Client: The target is a flavodoxin-like domain-containing protein from unclassified Candidatus Epulonipiscium.

Target sequence: MKTLVVYYSLQGNTKKVAEIIADELGADLLEIKPIKPYSVMSALTIGKAQIKKSAAPEIQNTNVELNKYHEIIIGTPVWWFTFAPPIRAFIRKHDLSRKPIKLFCTHAGNKGTALEDLKNFIGDKNIRSTKDFYTGQKTFRPIKKDAWSTIEANVRNWVKRK

Starting nanobody, numbered sequentially along the chain: QVQLVESGGGLVQPGGSLRLSCAASGFTVSSAFMYWVRQAPGKGPEWLSHMTPSSDFTKYTDSVKGRFTISRDNAKNTLYLQMNSLKPDDTAVYYCVARQAGIGPKYYWGQGTQVTVSS

Predicted structure:
């Protein structure tokens, strides 16, 4: 069984979770890369405007052949209580209607409606599972880390189900 | 072009320590899953330890837990294996292996460095 993990990450938290999943499942990894990278500042400003308008940035073309995969796992940071706009760009370019899908998000304490919004955007027929991970935020404080050893275990246990 | 060059092997007495180095070029060690693998004479390869690209997640096979430590120095683009409490059974050629993240990931192997643990 072959799995693809598709993700967008700004500060590395979603990337770290995606890497644990790829390590556990032997999955391929696809990072969504906006043509114009976000900074923390532009995520707070331009990203907010994009979310309000249901818009998306241009993203780099990956030429991925989704038909080669039996399962797709999609990961997003939570921005403004929902999924990040680069994820919208990827989903608009690809037919996901015939694939089993798992969704995850990473957040600093409030997942909002991110997983529900993403499920509704994809269409929930094939969504097999969703999970949020409280990864915290790298701000002006040290990350308190129960944190990555506990998160790692939870991620590995989640993706092994079914 | 991707290259991995191991060093730091040699002859050591039981109970001794060695630190293996793996100098990488053609990619950044923080962009790949990095592995240490050994092969003893007449045996198949044994995966010892690895770390994810972000380095917060390391794993060890049971036979080396507590004795071996994987680490890396991103500024030097180098992977390390600190080996303590060495035993004769640790005698092998030790390989650094890189699995690049992505679609259809490729594995790259170094040439290996010999570790011999003998009185």
């Amino acid at each position: 069984m072959k799995t693809l993990v598709v993700y967008y990450s700004l500060q590395g938290n979603t990337k770290k979770v995606a890497e644990i999943i790829a390590d556990e499942l032997g999955a391929d990894l696809l990072e969504i890369k906006p043509i114009k990278p976000y900074s923390v500042m532009s995520a707070l400003t331009i990203g907010k405007a994009q979310i309000k308008k249901s818009a998306a940035p241009e993203i780099q073309n990956t030429n991925v052949e989704l038909n080669k995969y039996h399962e797709i796992i999609i990961g997003t940071p939570v921005w403004w209580f929902t999924f990040a706009p680069p994820i919208r760009a990827f989903i608009r370019k690809h037919d996901l209607s015939r694939k089993p899908i798992k969704l995850f998000c990473t957040h600093a304490g409030n997942k909002g409606t991110a997983l529900e919004d993403l499920k509704n955007f994809i269409g929930d027929k094939n969504i097999r599972s969703t999970k949020d991970f409280y990864t915290g935020q790298k701000t002006f404080r040290p990350i308190k880390k129960d944190a990555w050893s506990t998160i790692e275990a939870n991620v590995r246990n989640w993706v092994k189900r079914k | 072009q991707v290259q991995l060059v191991e060093s730091g092997g040699g002859l050591v007495q039981p109970g001794g320590s060695l630190r293996l180095s793996c100098a990488a070029s053609g990619f950044t060690v923080s962009s790949a899953f990095m592995y240490w693998v050994r092969q003893a004479p007449g045996k198949g390869p044994e995966w010892l330890s690895h770390m994810t690209p972000s380095s917060d997640f390391t794993k060890y096979t049971d036979s080396v837990k507590g004795r071996f430590t994987i680490s890396r120095d991103n500024a030097k683009n180098t992977l390390y294996l600190q080996m303590n409490s060495l035993k004769p059974d640790d005698t092998a050629v030790y390989y650094c292996v890189a699995r690049q993240a992505g679609i259809g990931p490729k594995y790259y192997w170094g040439q290996g460095t010999q570790v011999t643990v003998s009185s």

Consultant: All structures and binding effects here are computed predictions, not measurements.

Client: Does G102→T, in the binder's CDR3, disrupt association with the target?

Consultant: No, association is predicted to improve. Position 102 keeps its backbone hydrogen bond with target L29, while neighbouring I103 gains its own and packs against target L30 and V64. Replacing flexible glycine may steady the loop along this target strand. This becomes the working design.

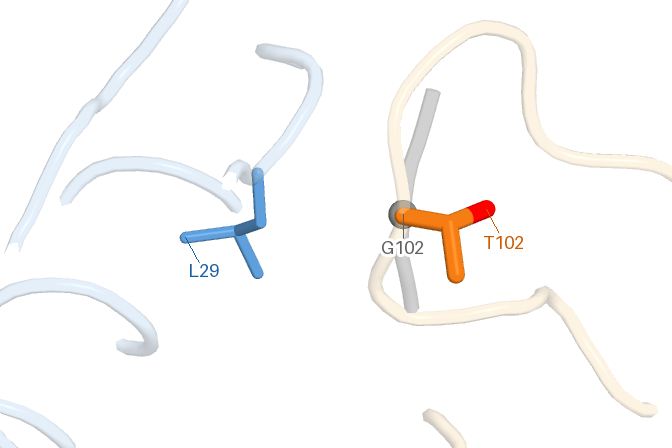
G102→T beside target L29, with the old side chain gray, the new one orange and target residues blue. Only one of the repeated predictions is pictured each time, with dashes for its possible hydrogen bonds; some don't hold up in repeat predictions, and the text doesn't count them.

Client: Evaluate T28→S + T52→L + I103→P: better binder, worse or equivalent?

Consultant: Better, as modelled. In CDR2, T52 touches only target D23, whereas leucine also covers E19 and I20 on that helix. P103 still rests against target L30 and V64, though both 102 and 103 lose their backbone bonds to L29. S28, in CDR1, has no lasting contact, like the threonine. Binder K59 gains a salt bridge to target E152, and binder R99 meets target G26. No single swap can take the credit, and all three join the working design.

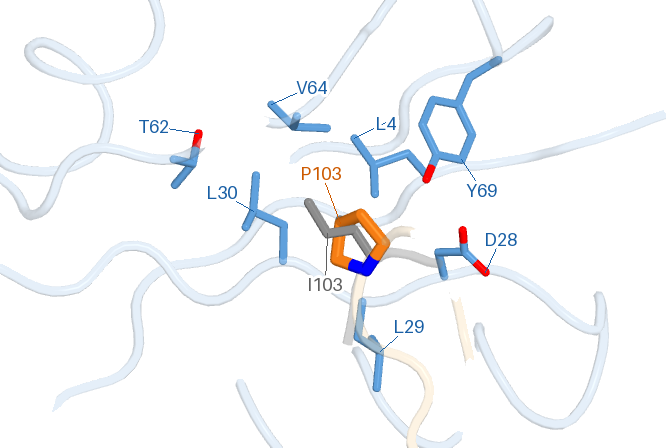
I103→P among target residues including L29, L30 and V64.

Client: Can you tell me whether F33→W + L52→E + F57→L improves or worsens binding?

Consultant: It worsens predicted binding greatly, leaving no reliable docked arrangement. In the working design, CDR1's F33 lies against target E19, A22, D23 and L29, while CDR2's F57 covers target I20, W148 and E152. Glutamate at 52 would face the acidic E19 and D23, so repulsion is plausible, but the swaps cannot be separated.

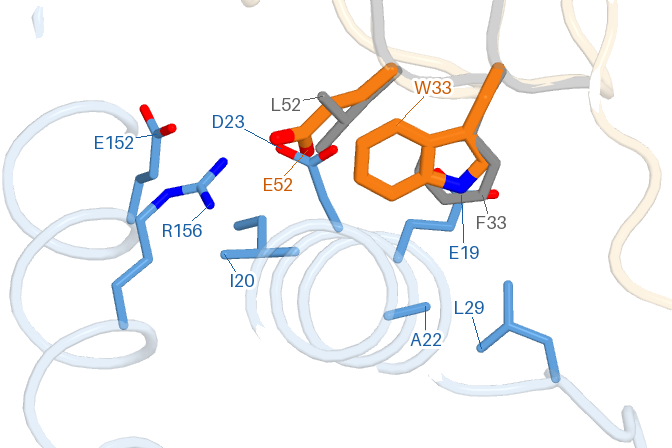
F33→W + L52→E laid onto the earlier pose, near target E19, I20 and D23.

Client: True or false: Q100→L strengthens binding.

Consultant: False; predicted binding gets weaker. Neither side chain at this CDR3 position keeps in touch with the target. Binder F33 loses target E19 and binder S54 picks up target K15, but these indirect changes do not clearly explain the decline.

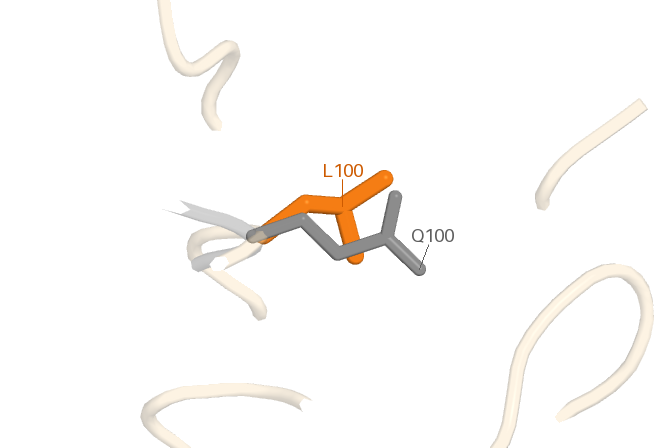
Q100→L, with no target residue near enough to draw.

Client: Does F57→N + K59→Y + T102→R disrupt association?

Consultant: Yes, it is predicted to weaken. N57 hydrogen-bonds to target E152 but gives up phenylalanine's packing. Y59 trades the salt bridge for packing on E152 and hydrogen bonds to it and target R156. R102, like threonine, only grazes target D28 and L29, and binder F33 loses target E19. The new polar contacts apparently fail to repay the losses.

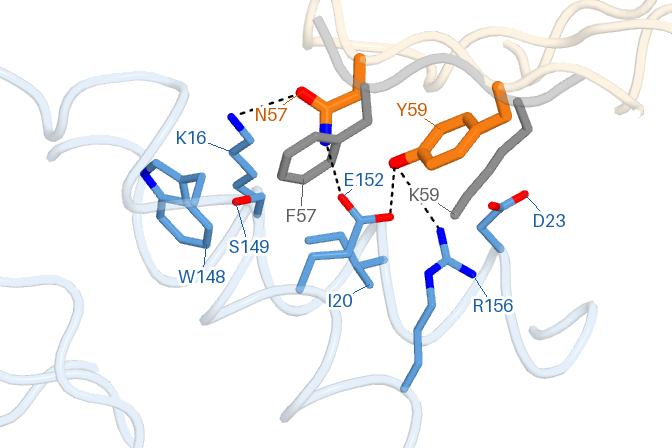
F57→N + K59→Y near target I20, W148, E152 and R156.

Client: Is S54→Y better, worse or equivalent?

Consultant: Far worse in the prediction, with no dependable pose. This CDR2 serine hydrogen-bonds to target E19 through both backbone and side chain. Tyrosine also has a hydroxyl, but its ring is probably too bulky to sit so close to the helix.

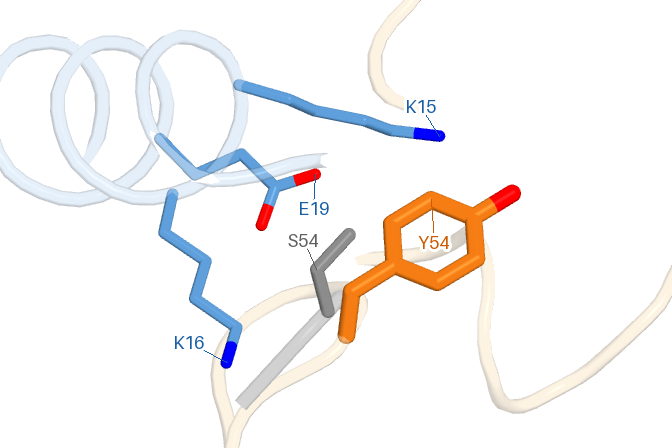
S54→Y laid onto the earlier pose, beside target K15, K16 and E19.

Client: Does F33→V + S55→I + A101→L improve or worsen binding?

Consultant: It sharply worsens modelled binding. V33 merely brushes target D23, abandoning the ring's broad coverage, and binder H50, L52 and F57 each lose packing on that helix. I55, in CDR2, reaches target K16 and I20 where serine only skims E19, and binder D56 pairs with target K145. L101, in CDR3, keeps alanine's backbone bond and packing with target L29. Losing the ring looks costly, though any of the swaps could contribute.

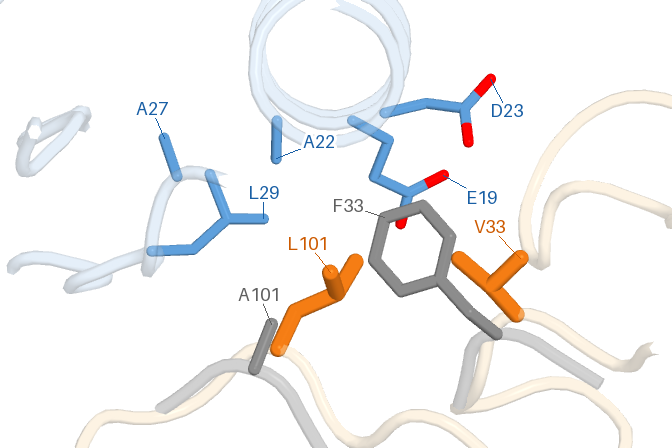
A101→L + F33→V near target E19, A22, D23 and L29.

Client: True or false: S54→R strengthens binding.

Consultant: False; binding is expected to be much weaker, and no convincing complex emerges. Arginine could in principle pair with target E19, but it replaces serine's short hydrogen bond and brings positive charge near target K15 and K16. Together with the tyrosine result, this suggests little room at 54.

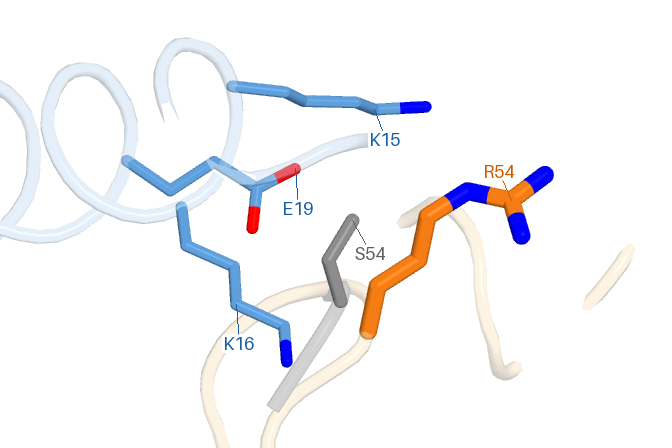
S54→R laid onto the earlier pose, beside target K15, K16 and E19.

Client: Does F33→W + A101→V + P105→T disrupt association?

Consultant: Yes, the modelled association is weaker. W33 retains phenylalanine's contacts and adds a hydrogen bond to target D23. In CDR3, T105 hydrogen-bonds to target D28 instead of packing against it, while V101 still touches target L29 but loses the backbone bond. Binder L52 and R99 also let go of target E19 and G26, respectively. Tryptophan can evidently be accommodated, but extra hydrogen bonds do not guarantee a better fit.

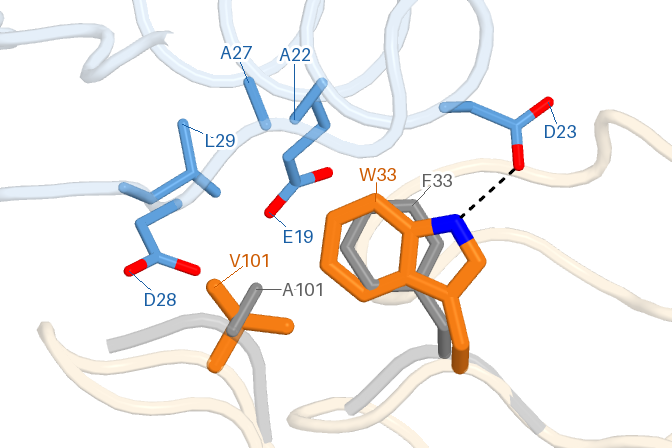
F33→W + A101→V near target E19, D23, D28 and L29.

Client: Evaluate S55→E: better, worse or equivalent?

Consultant: A better binder, by prediction. Serine only skims target E19, and glutamate has no persistent contact at all, although binder S54 now packs against target K16. A longer-range attraction to that lysine is possible, but direct contacts do not account for the gain. E55 enters the working design.

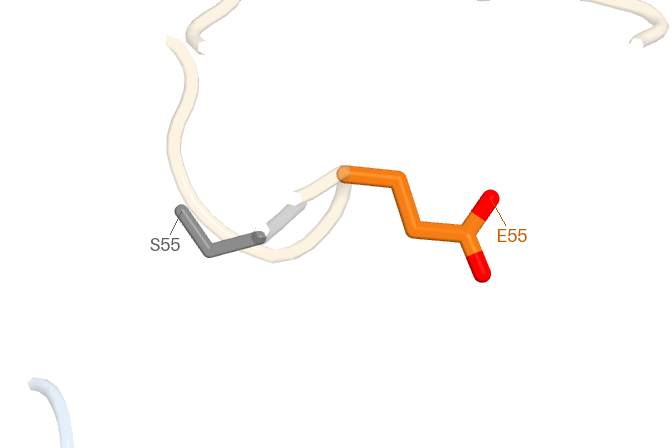
S55→E, with no target residue close enough to show.

Client: Can you tell me whether A101→L alone improves or worsens binding?

Consultant: It worsens it considerably in the model. Leucine keeps alanine's backbone bond and packing with target L29, but binder F33 loses its own contact with L29. A larger side chain may crowd this spot, which would fit the declines in both earlier candidates that enlarge 101.

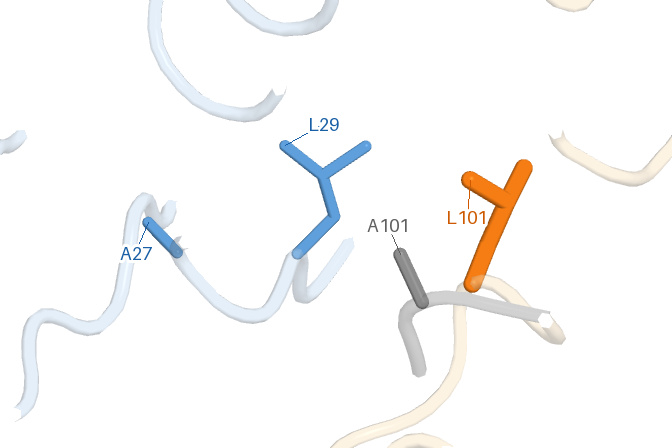
A101→L beside target A27 and L29.

Client: True or false: R99→M strengthens binding.

Consultant: False; predicted binding gets far weaker, and the binder shifts. This CDR3 arginine rests against target G26 and hydrogen-bonds to the backbone of A27. Methionine cannot donate that bond and lies on target D28 and L29 instead. Binder A101 now reaches target L30 and E31, and binder K59 meets target D23, while H50, L52 and S54 lose packing on the target helix. Arginine probably holds the binder in register.

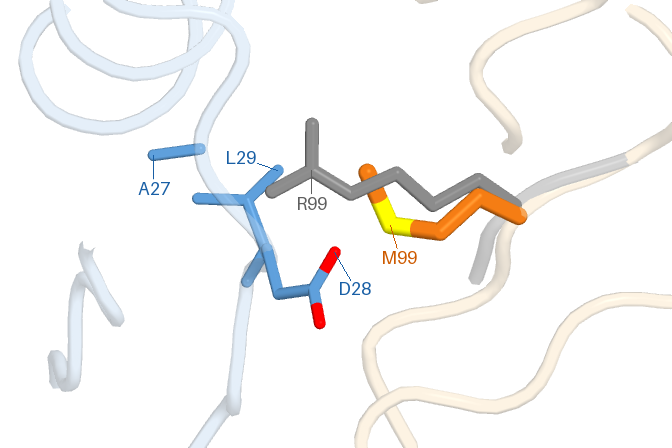
R99→M near target A27, D28 and L29, with the old binder laid onto the new pose.

Client: Does L52→F disrupt association?

Consultant: Yes, association is computed to weaken. Phenylalanine touches the same target E19, I20 and D23 as leucine, and binder G104 gains a backbone bond to target D28. However, binder F33 loses target D23 and binder F57 loses target E152, suggesting that the extra bulk nudges both rings aside.

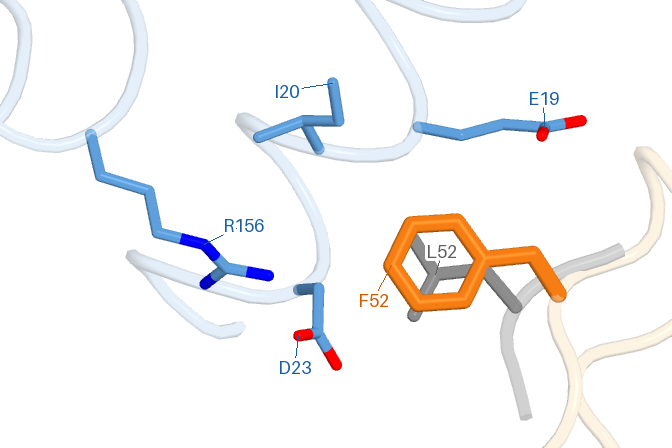
L52→F beside target E19, I20, D23 and R156.

Client: Is E55→T better, worse or equivalent?

Consultant: Worse, as predicted. Threonine packs against target K16, where glutamate has no stable contact, but binder S54 and F57 both lose that lysine. F57 picks up target S149, and binder L52 loses target E19. Position 55 may serve better by supplying negative charge and leaving K16 to its neighbours.

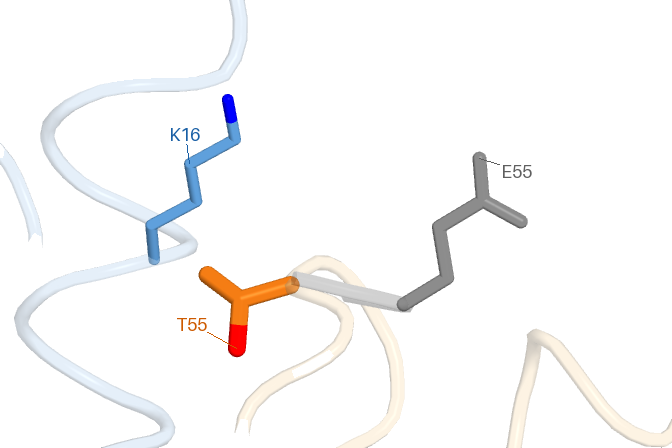
E55→T beside target K16.

Client: Does F57→Y improve or worsen binding?

Consultant: It worsens predicted binding severely. Phenylalanine spans two target helices, touching K16 and I20 on one and W148 and E152 on the other. Tyrosine hydrogen-bonds to E152 and packs only there. Its hydroxyl probably draws the ring off the nonpolar patch, echoing the trade seen with asparagine.

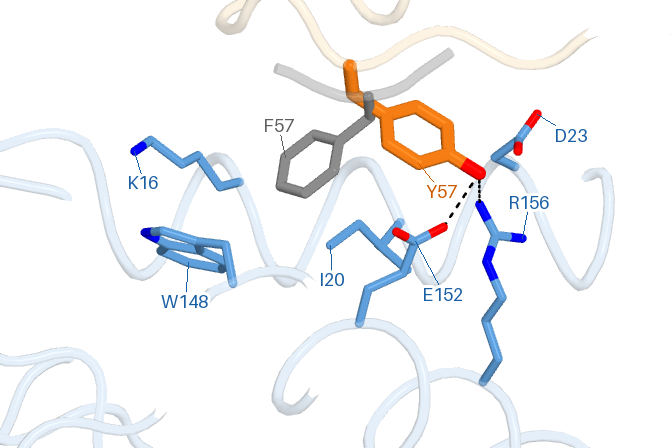
F57→Y among target K16, I20, W148 and E152.

Client: Which design is best overall?

Consultant: The one carrying T28→S + T52→L + S55→E + G102→T + I103→P. It is predicted to bind far better than the start, with a confidently modelled interface.

Final sequence: QVQLVESGGGLVQPGGSLRLSCAASGFSVSSAFMYWVRQAPGKGPEWLSHMLPSEDFTKYTDSVKGRFTISRDNAKNTLYLQMNSLKPDDTAVYYCVARQATPGPKYYWGQGTQVTVSS

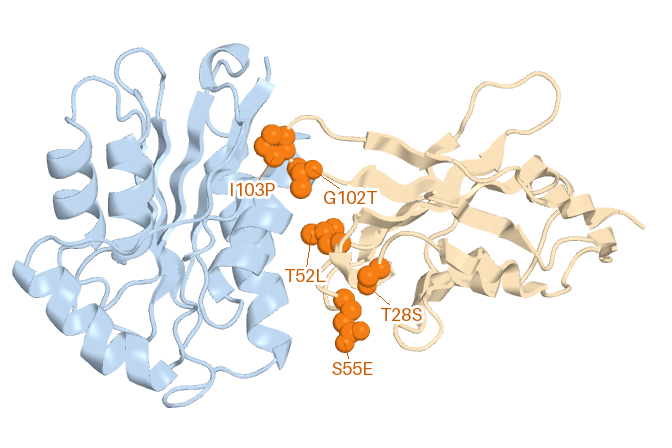
The final complex, with the target pale blue, the binder pale orange and side chains that differ from the start as orange spheres.

Client: What does this target want from a binder?

Consultant: The predictions favor close coverage of the target helix from K16 to D23. On the binder, that means phenylalanine at 33, leucine at 52, histidine at 50 bonding to target D23, and a small serine at 54 bonding to target E19. An unsubstituted phenyl ring at 57 bridges target I20 and W148. Around these, binder D56 pairs with target K16, binder K59 pairs with target E152, and glutamate is preferred at 55.

In CDR3, they favor arginine at 99 for the target's A27 backbone and a small alanine at 101 against target L29. Threonine is preferred over glycine at 102, and the prolines at 103 and 105 rest against target L30 and V64, and D28, respectively.

The models argue against added bulk at 54 or 101, phenylalanine at 52, polar groups at 57 and losing arginine at 99. Here, new hydrogen bonds repeatedly fail to make up for lost packing.